Student: The target is the bacterial toxin RelG: MPYELLIERHAEKDLKKLSSQLFSQIMAKIRALAMNPHPRGSRKISGSARDWRLRVGNYRILYEVDNRANTVTIMRVKHRKDVYRDL
The starting binder is a nanobody, numbered sequentially: QVQLVESGGGLVQAGGSLRLSCAASGSTSKIFLVGWYRQAPGKERELVAAILIRIDSTYYADSVKGRFTISRDNAKNTVYLQMNSLKPEDTAVYYCAADLYYSINLYWGQGTQVTVSS

Predicted complex (target, then binder):
């Protein structure tokens, strides 16, 4: 059963910074998370019950999976240099 | 649910212009992204231009940057693609598509043919 996909305002603003090609790749990955929120390249964020990240080239999609609500919420889309917890 | 209807395609000489329209109806308040895609025979469907509705952010494929402009008219729930300086390689069926909050699927229009003669 696919998850409902939610996109937070901060993530929408993050998408603004992407090139057209990267935007297309990132949107394809975001849609795929609703079908499988734990694809290859995803990792649970340490210290969080429901927060995950997915690597897409030099970018990270930060998202939340809520299995009780059956939702995937896209929180941020950031270049790896801007994701403090990755360092 | 959302329905999308494209219009404005046709035959035009190279160097000419066309304006495509994508009229949306239904649950239009849930639309967060509208994109124009094109598919030439034997090729994969590719994103040409997109607009994030709430923040008016626009995106263009490199092959159309500077020639095509995506815009919208909120009062008419319509997104436009202004295509200038058309080239034969722009020949394709053009589709509009919408991403909605709370949906895993793109909602697609039926497509409109654009043919650019040399």
């Amino acid at each position: 059963m696919p998850y409902e996909l939610l996109i937070e305002r901060h993530a929408e603003k993050d998408l603004k910074k992407l090139s057209s090609q990267l935007f297309s790749q990132i949107m394809a990955k975001i849609r795929a998370l609703a079908m499988n929120p734990h694809p290859r390249g995803s990792r649970k964020i340490s210290g969080s019950a429901r927060d995950w990240r997915l690597r897409v080239g030099n970018y990270r999609i930060l998202y939340e999976v809520d299995n009780r609500a059956n939702t995937v919420t896209i929180m941020r889309v950031k270049h790896r240099k801007d994701v403090y917890r990755d360092l | 649910q959302v329905q999308l209807v494209e219009s404005g395609g046709g035959l035009v000489q190279a160097g000419g212009s066309l304006r495509l329209s994508c009229a949306a109806s239904g649950s239009t308040s849930k639309i967060f992204l509208v994109g124009w895609y094109r598919q030439a025979p034997g090729k994969e469907r590719e994103l040409v231009a997109a607009i994030l509705i709430r923040i008016d952010s626009t995106y263009y494929a490199d092959s159309v940057k500077g020639r095509f402009t995506i815009s919208r008219d909120n009062a008419k729930n319509t997104v436009y693609l202004q295509m200038n300086s058309l080239k034969p390689e722009d020949t394709a069926v053009y589709y509009c598509a919408a991403d909605l909050y709370y949906s895993i699927n793109l909602y697609w229009g039926q497509g409109t043919q654009v043919t650019v003669s040399s």
Where does it sit?

Tutor: Against a strand containing RelG's Leu5 and Ile7, and helices bearing Glu12, Lys16, Phe23, Met27 and Arg31. Every structure and binding outcome here is computed, not measured. Each step modifies the template, the best design so far.

Student: The binder's Ser57, in CDR2, rests against RelG's Lys16. Does threonine in its place leave affinity intact?

Tutor: No, predicted affinity actually rises sharply, so this becomes the template. Threonine still meets Lys16, while the binder's Phe32 gains Leu15 and Leu52 gains Phe23. The added methyl may steady the loop.

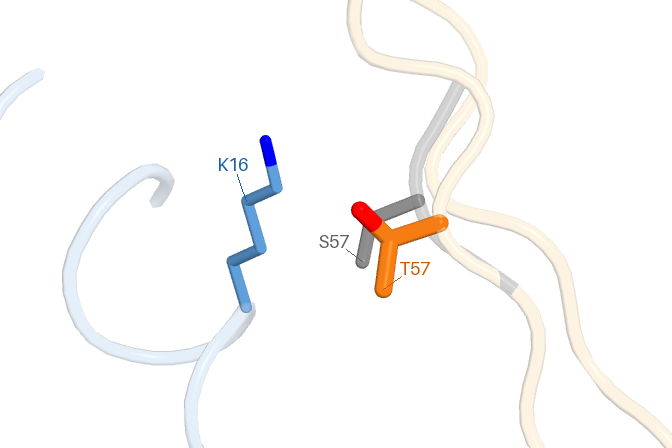
Threonine in place of Ser57 beside Lys16, with the old side chain gray, the new orange and target residues blue. The close-ups each come from a single predicted structure, whose polar contacts are dashed; only those that persist from model to model count as bonds in the text.

Student: Ala50 touches the target's Phe23. What is your verdict on isoleucine there: help, hindrance or neither?

Tutor: A large predicted hindrance, with no reliable pose. There is probably too little room for a branched side chain.

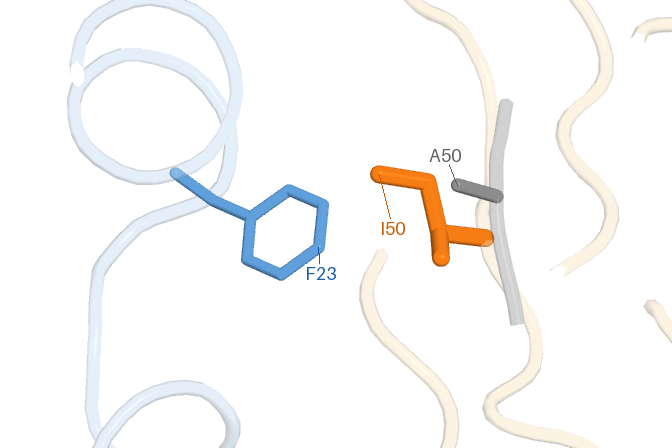
Isoleucine in place of Ala50, near Phe23.

Student: Asn105, in CDR3, makes no lasting target contact. Would a glutamine variant outcompete the template?

Tutor: Plausibly yes; it is predicted to bind better and is kept. Glutamine makes no lasting contact either, so the interface offers no explanation.

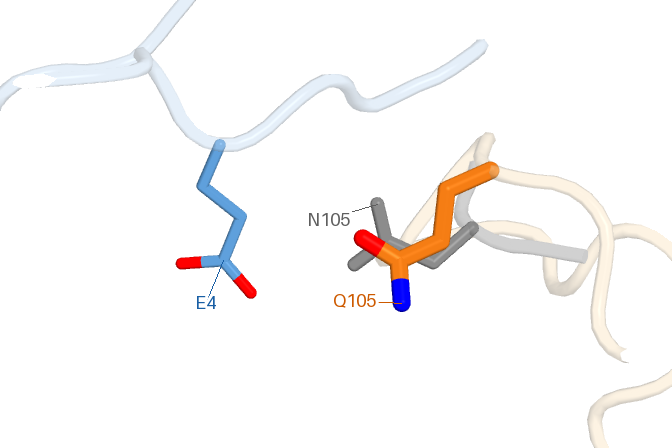
Glutamine in place of Asn105, with the target's Glu4.

Student: Phe32 touches RelG's Ile7, Glu12, Leu15 and Met27; Ile55 touches Glu12 and Lys16; Leu106 touches Arg31. Does affinity survive tryptophan in place of Phe32 and Leu106, with arginine in place of Ile55?

Tutor: No, predicted affinity plunges, and no dependable pose emerges. Three larger residues may crowd the interface, but none can be blamed individually.

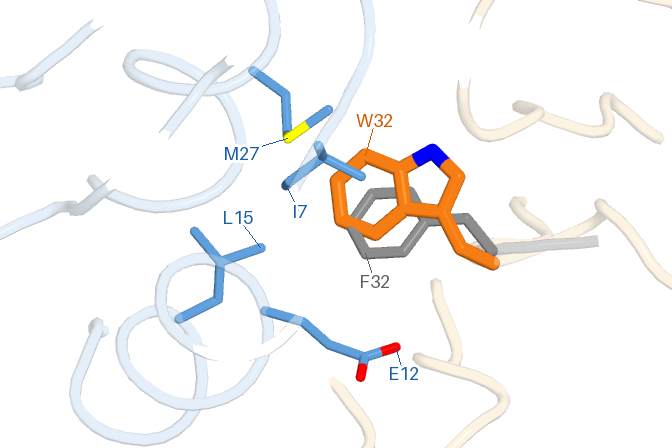
Tryptophan in place of Phe32, overlaid on the earlier pose with Ile7, Glu12, Leu15 and Met27.

Student: And glutamate in place of Gln105, which has no steady partner: help or hindrance?

Tutor: A large hindrance in the prediction, leaving the pose uncertain. The added charge may be unwelcome in this arrangement, though no contact shows why.

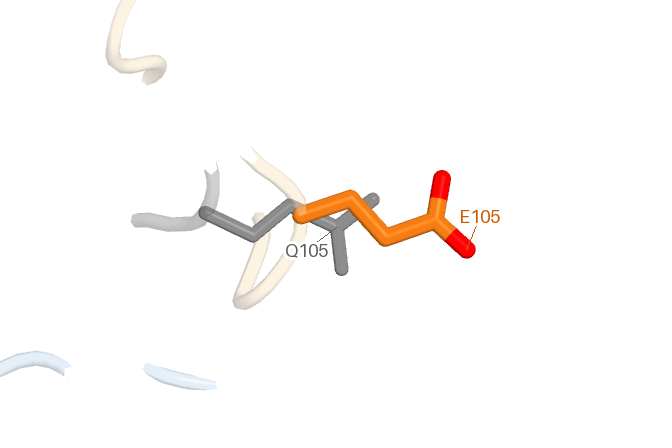
Glutamate in place of Gln105, overlaid on the earlier pose.

Student: Would glutamine in place of Leu106, which lies against the target's Arg31, beat the template?

Tutor: No, it is predicted to lose badly. Glutamine still reaches Arg31, but the binder's Ser103 loses its backbone hydrogen bond with Leu5. Leucine may help position CDR3 in this pose.

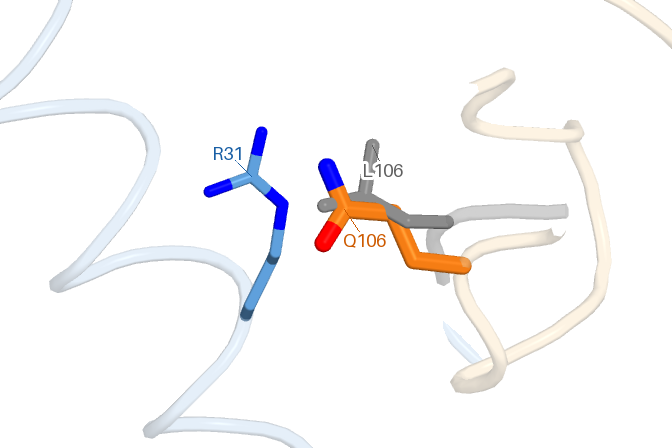
Glutamine in place of Leu106, beside Arg31.

Student: In CDR1, Phe32 covers Ile7, Glu12, Leu15 and Met27, and Leu33 covers Phe23 and Met27. Does affinity hold with tryptophan in place of Phe32 and arginine in place of Leu33?

Tutor: No, computed affinity drops steeply, with no convincing pose. Extra bulk, or charge against a hydrophobic patch, could be responsible.

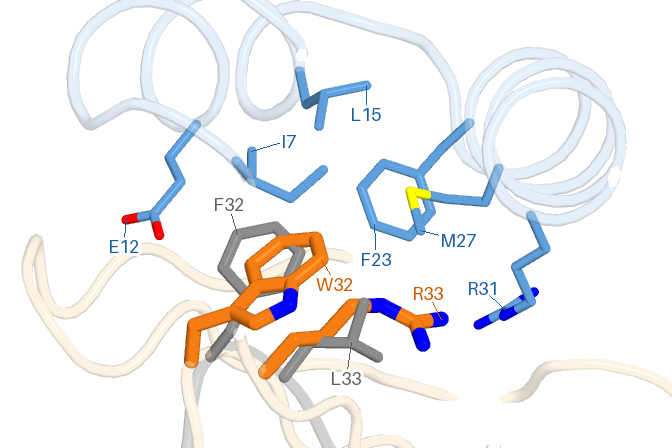
Tryptophan in place of Phe32 and arginine in place of Leu33, near Ile7, Phe23 and Met27.

Student: What is your verdict on threonine in place of Leu106, Arg31's neighbor?

Tutor: A large predicted hindrance. Threonine only grazes Arg31. The binder's Ser103 and Ile104 lose backbone bonds to Leu5 while Tyr102 gains one, suggesting that CDR3 slips along the strand.

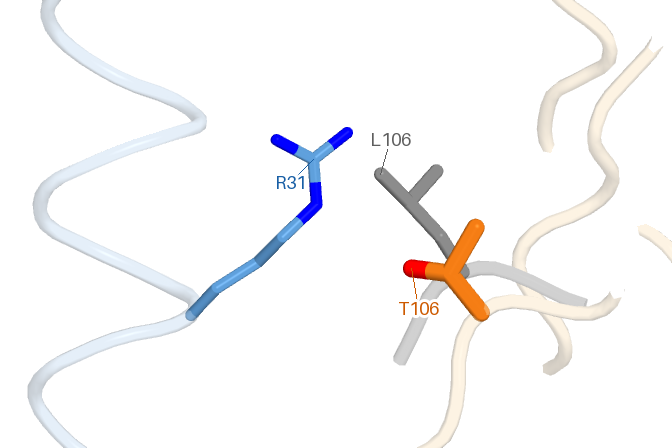
Threonine in place of Leu106, near Arg31.

Student: Arg54 forms a salt bridge with RelG's Glu12, close to the like-charged Arg9. Tyr59 hydrogen-bonds to Leu15's backbone and touches Ser20 and Phe23. Would leucine in place of Arg54 and phenylalanine in place of Tyr59, plus methionine for Phe32 on the hydrophobic patch, outcompete the template?

Tutor: No, it is expected to lose heavily, and its pose is unresolved. Removing both a charge and a hydroxyl may cost important polar anchors, but the effects are inseparable.

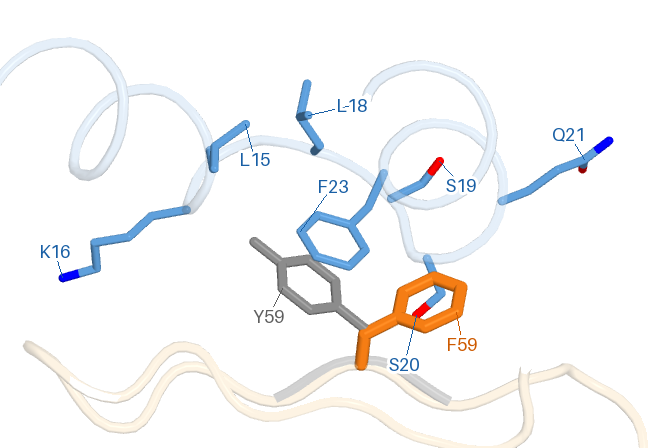
Phenylalanine in place of Tyr59, overlaid on the earlier pose near Leu15, Ser20 and Phe23.

Student: Tyr101 hydrogen-bonds to the target's Glu12 and pairs backbones with Ile7. Does isoleucine there preserve affinity?

Tutor: No, predicted affinity falls a long way. Isoleucine holds no steady contact, and neighboring Tyr102 loses Leu6. This acidic stretch seems to suit a long side chain with a polar tip.

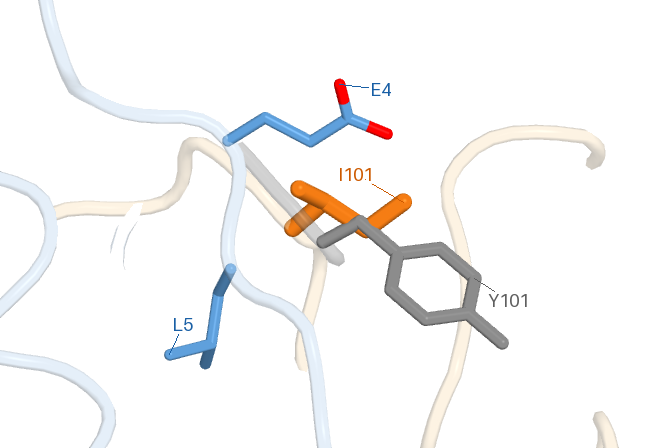
Isoleucine in place of Tyr101, with the old binder overlaid on the new pose near Glu4 and Leu5.

Student: Leu52 touches RelG's Leu15 and Phe23, Ile55 touches Glu12 and Lys16, and Leu106 touches Arg31. How do you judge phenylalanine in place of Leu52, tyrosine in place of Ile55 and glutamine in place of Leu106?

Tutor: A predicted help, and all three enter the template. The pose shifts: Phe52 spans Ile7, Glu12, Leu15, Phe23 and Met27, while Tyr55 lies over Glu8, Arg9 and Glu12. The binder's Arg54 now bonds to Glu8 and Ile7's backbone. Gln106 stays on Arg31; since it hurt alone, broader aromatic packing may compensate.

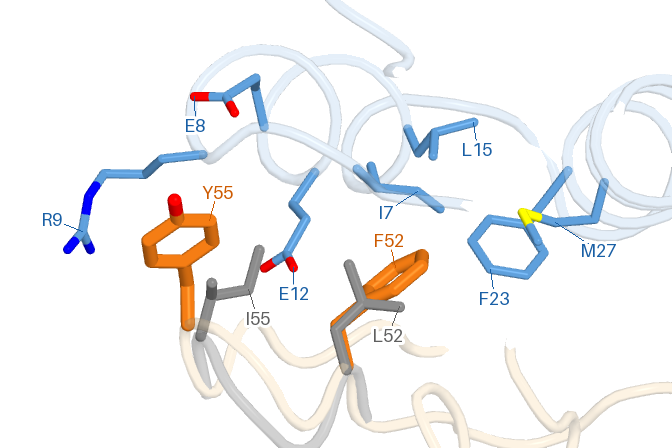
Phenylalanine in place of Leu52 and tyrosine in place of Ile55, with the old binder overlaid on the new pose near Ile7, Glu12 and Phe23.

Student: Gln105 still lacks a steady partner. Would glutamate there outcompete this template?

Tutor: Plausibly not; they look evenly matched in the prediction, so glutamine stays. Glutamate finds no partner either. Its earlier penalty apparently depends on the surrounding design.

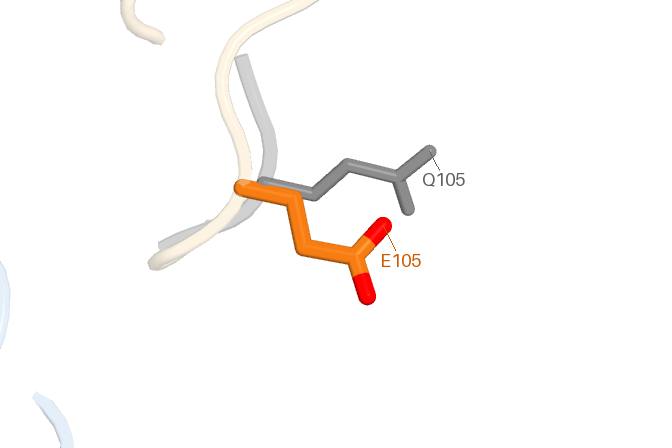
Glutamate in place of Gln105.

Student: Does histidine in place of Phe52, which spans the patch from Ile7 to Met27, leave affinity intact?

Tutor: No, modelled affinity drops sharply, and no clear pose remains. A smaller, polar ring probably suits that greasy surface poorly.

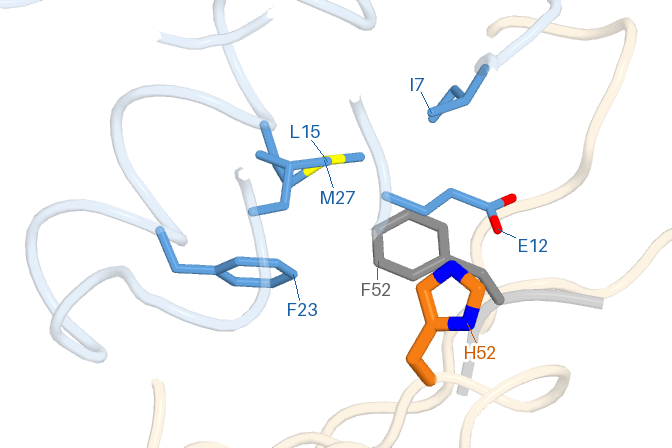
Histidine in place of Phe52, near Ile7, Leu15, Phe23 and Met27.

Student: Tyr55 covers the target's Glu8, Arg9 and Glu12; Ile104 touches Arg31 and Met35. Is glycine in place of Tyr55, with leucine in place of Ile104, a help or a hindrance?

Tutor: A large predicted hindrance. Glycine hardly reaches Arg9 and Glu12, leucine trades Arg31 for Ala32, and Arg54's salt bridge with Glu8 disappears. Losing the ring may loosen CDR2, though either change could matter.

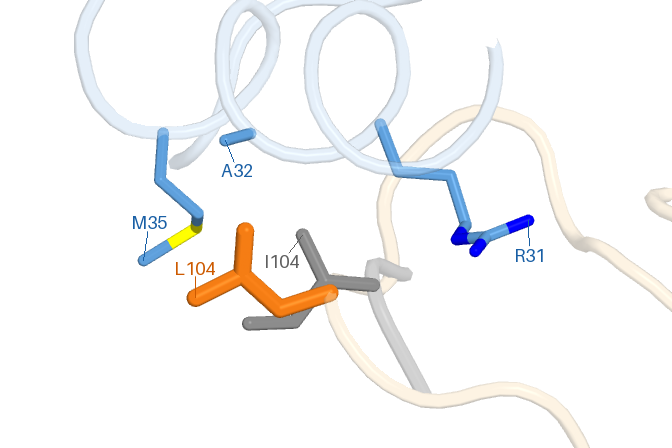
Leucine in place of Ile104, near Arg31, Ala32 and Met35.

Student: Phe32 now touches RelG's Leu5, Ile7 and Met27, while Tyr101 touches Glu4 and pairs backbones with Leu5. Would methionine in place of Phe32, with arginine in place of Tyr101, beat the template?

Tutor: Plausibly yes; predicted binding improves, and both are kept. Arg101 retains the backbone bond and adds a salt bridge with Glu4. Met32 touches only Leu5, while Leu33 regains Phe23. The charge pairing is a likely contributor, but is not isolated.

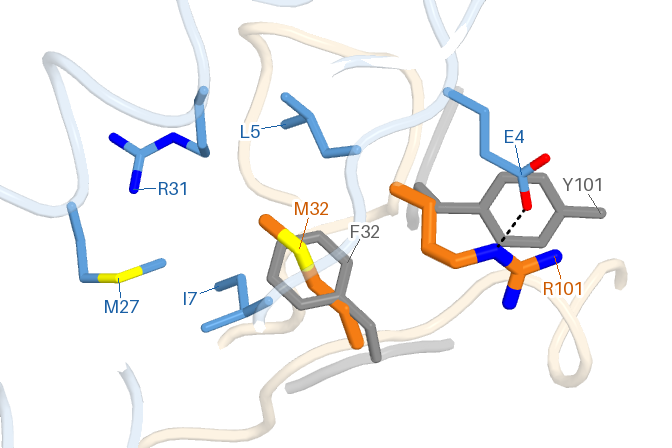
Arginine in place of Tyr101 and methionine in place of Phe32, near Glu4, Leu5 and Ile7.

Student: Phe52 keeps the same partners in this template. Does affinity withstand histidine there now?

Tutor: No, predicted affinity again falls steeply, without a trustworthy pose. The repeat supports a preference for hydrophobic packing here.

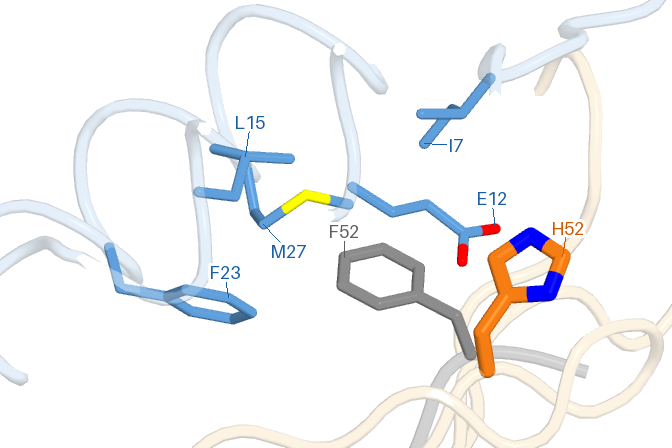
Histidine in place of Phe52, overlaid on the earlier pose near Ile7, Leu15, Phe23 and Met27.

Student: With Phe52 on that patch and Tyr55 over Glu8, Arg9 and Glu12, what is your verdict on tryptophan in place of Phe52 and phenylalanine in place of Tyr55?

Tutor: A predicted hindrance. Both rings keep their partners, but the binder's Arg54, Thr57 and Asp99 lose packing against Leu6, Lys16 and Arg31, respectively. Extra bulk or the missing hydroxyl may disturb the fit.

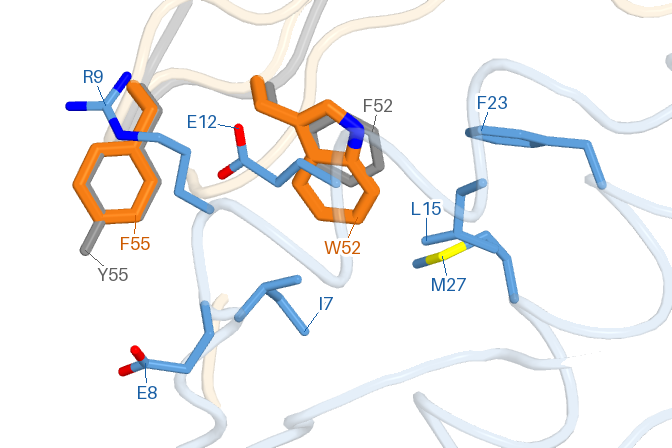
Tryptophan in place of Phe52 and phenylalanine in place of Tyr55, near Glu8, Glu12 and Phe23.

Student: Which design is best overall?

Tutor: The one carrying Met32, Phe52, Tyr55, Thr57, Arg101, Gln105 and Gln106, predicted to bind far better than the start: QVQLVESGGGLVQAGGSLRLSCAASGSTSKIMLVGWYRQAPGKERELVAAIFIRYDTTYYADSVKGRFTISRDNAKNTVYLQMNSLKPEDTAVYYCAADLRYSIQQYWGQGTQVTVSS

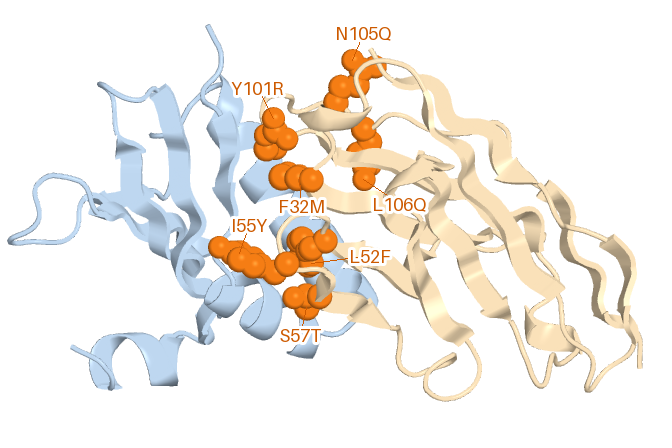
The final complex, with the target pale blue, the binder pale orange and changed side chains as orange spheres.

Student: So what does RelG want from a binder?

Tutor: The predictions favor hydrophobic cover for its Ile7, Leu15, Phe23 and Met27, supplied by the binder's Phe52 with Leu33 and Leu47 alongside. Around that, they favor complementary charges: the binder's Arg54 to Glu8, Arg101 to Glu4 and Asp99 to Arg31. Tyr55 covers charged side chains, Thr57 hydrogen-bonds to Glu12, Tyr59 bonds to the backbone around Ser19, and CDR3 pairs with the strand at Leu5.

They disfavor isoleucine at binder positions 50 and 101, histidine at 52 and threonine at 106. Tryptophan at 32 and arginine at 33 are suspect, though seen only in combinations. Positions 105 and 106 depend on context, so a change there needs judging afresh when the pose shifts.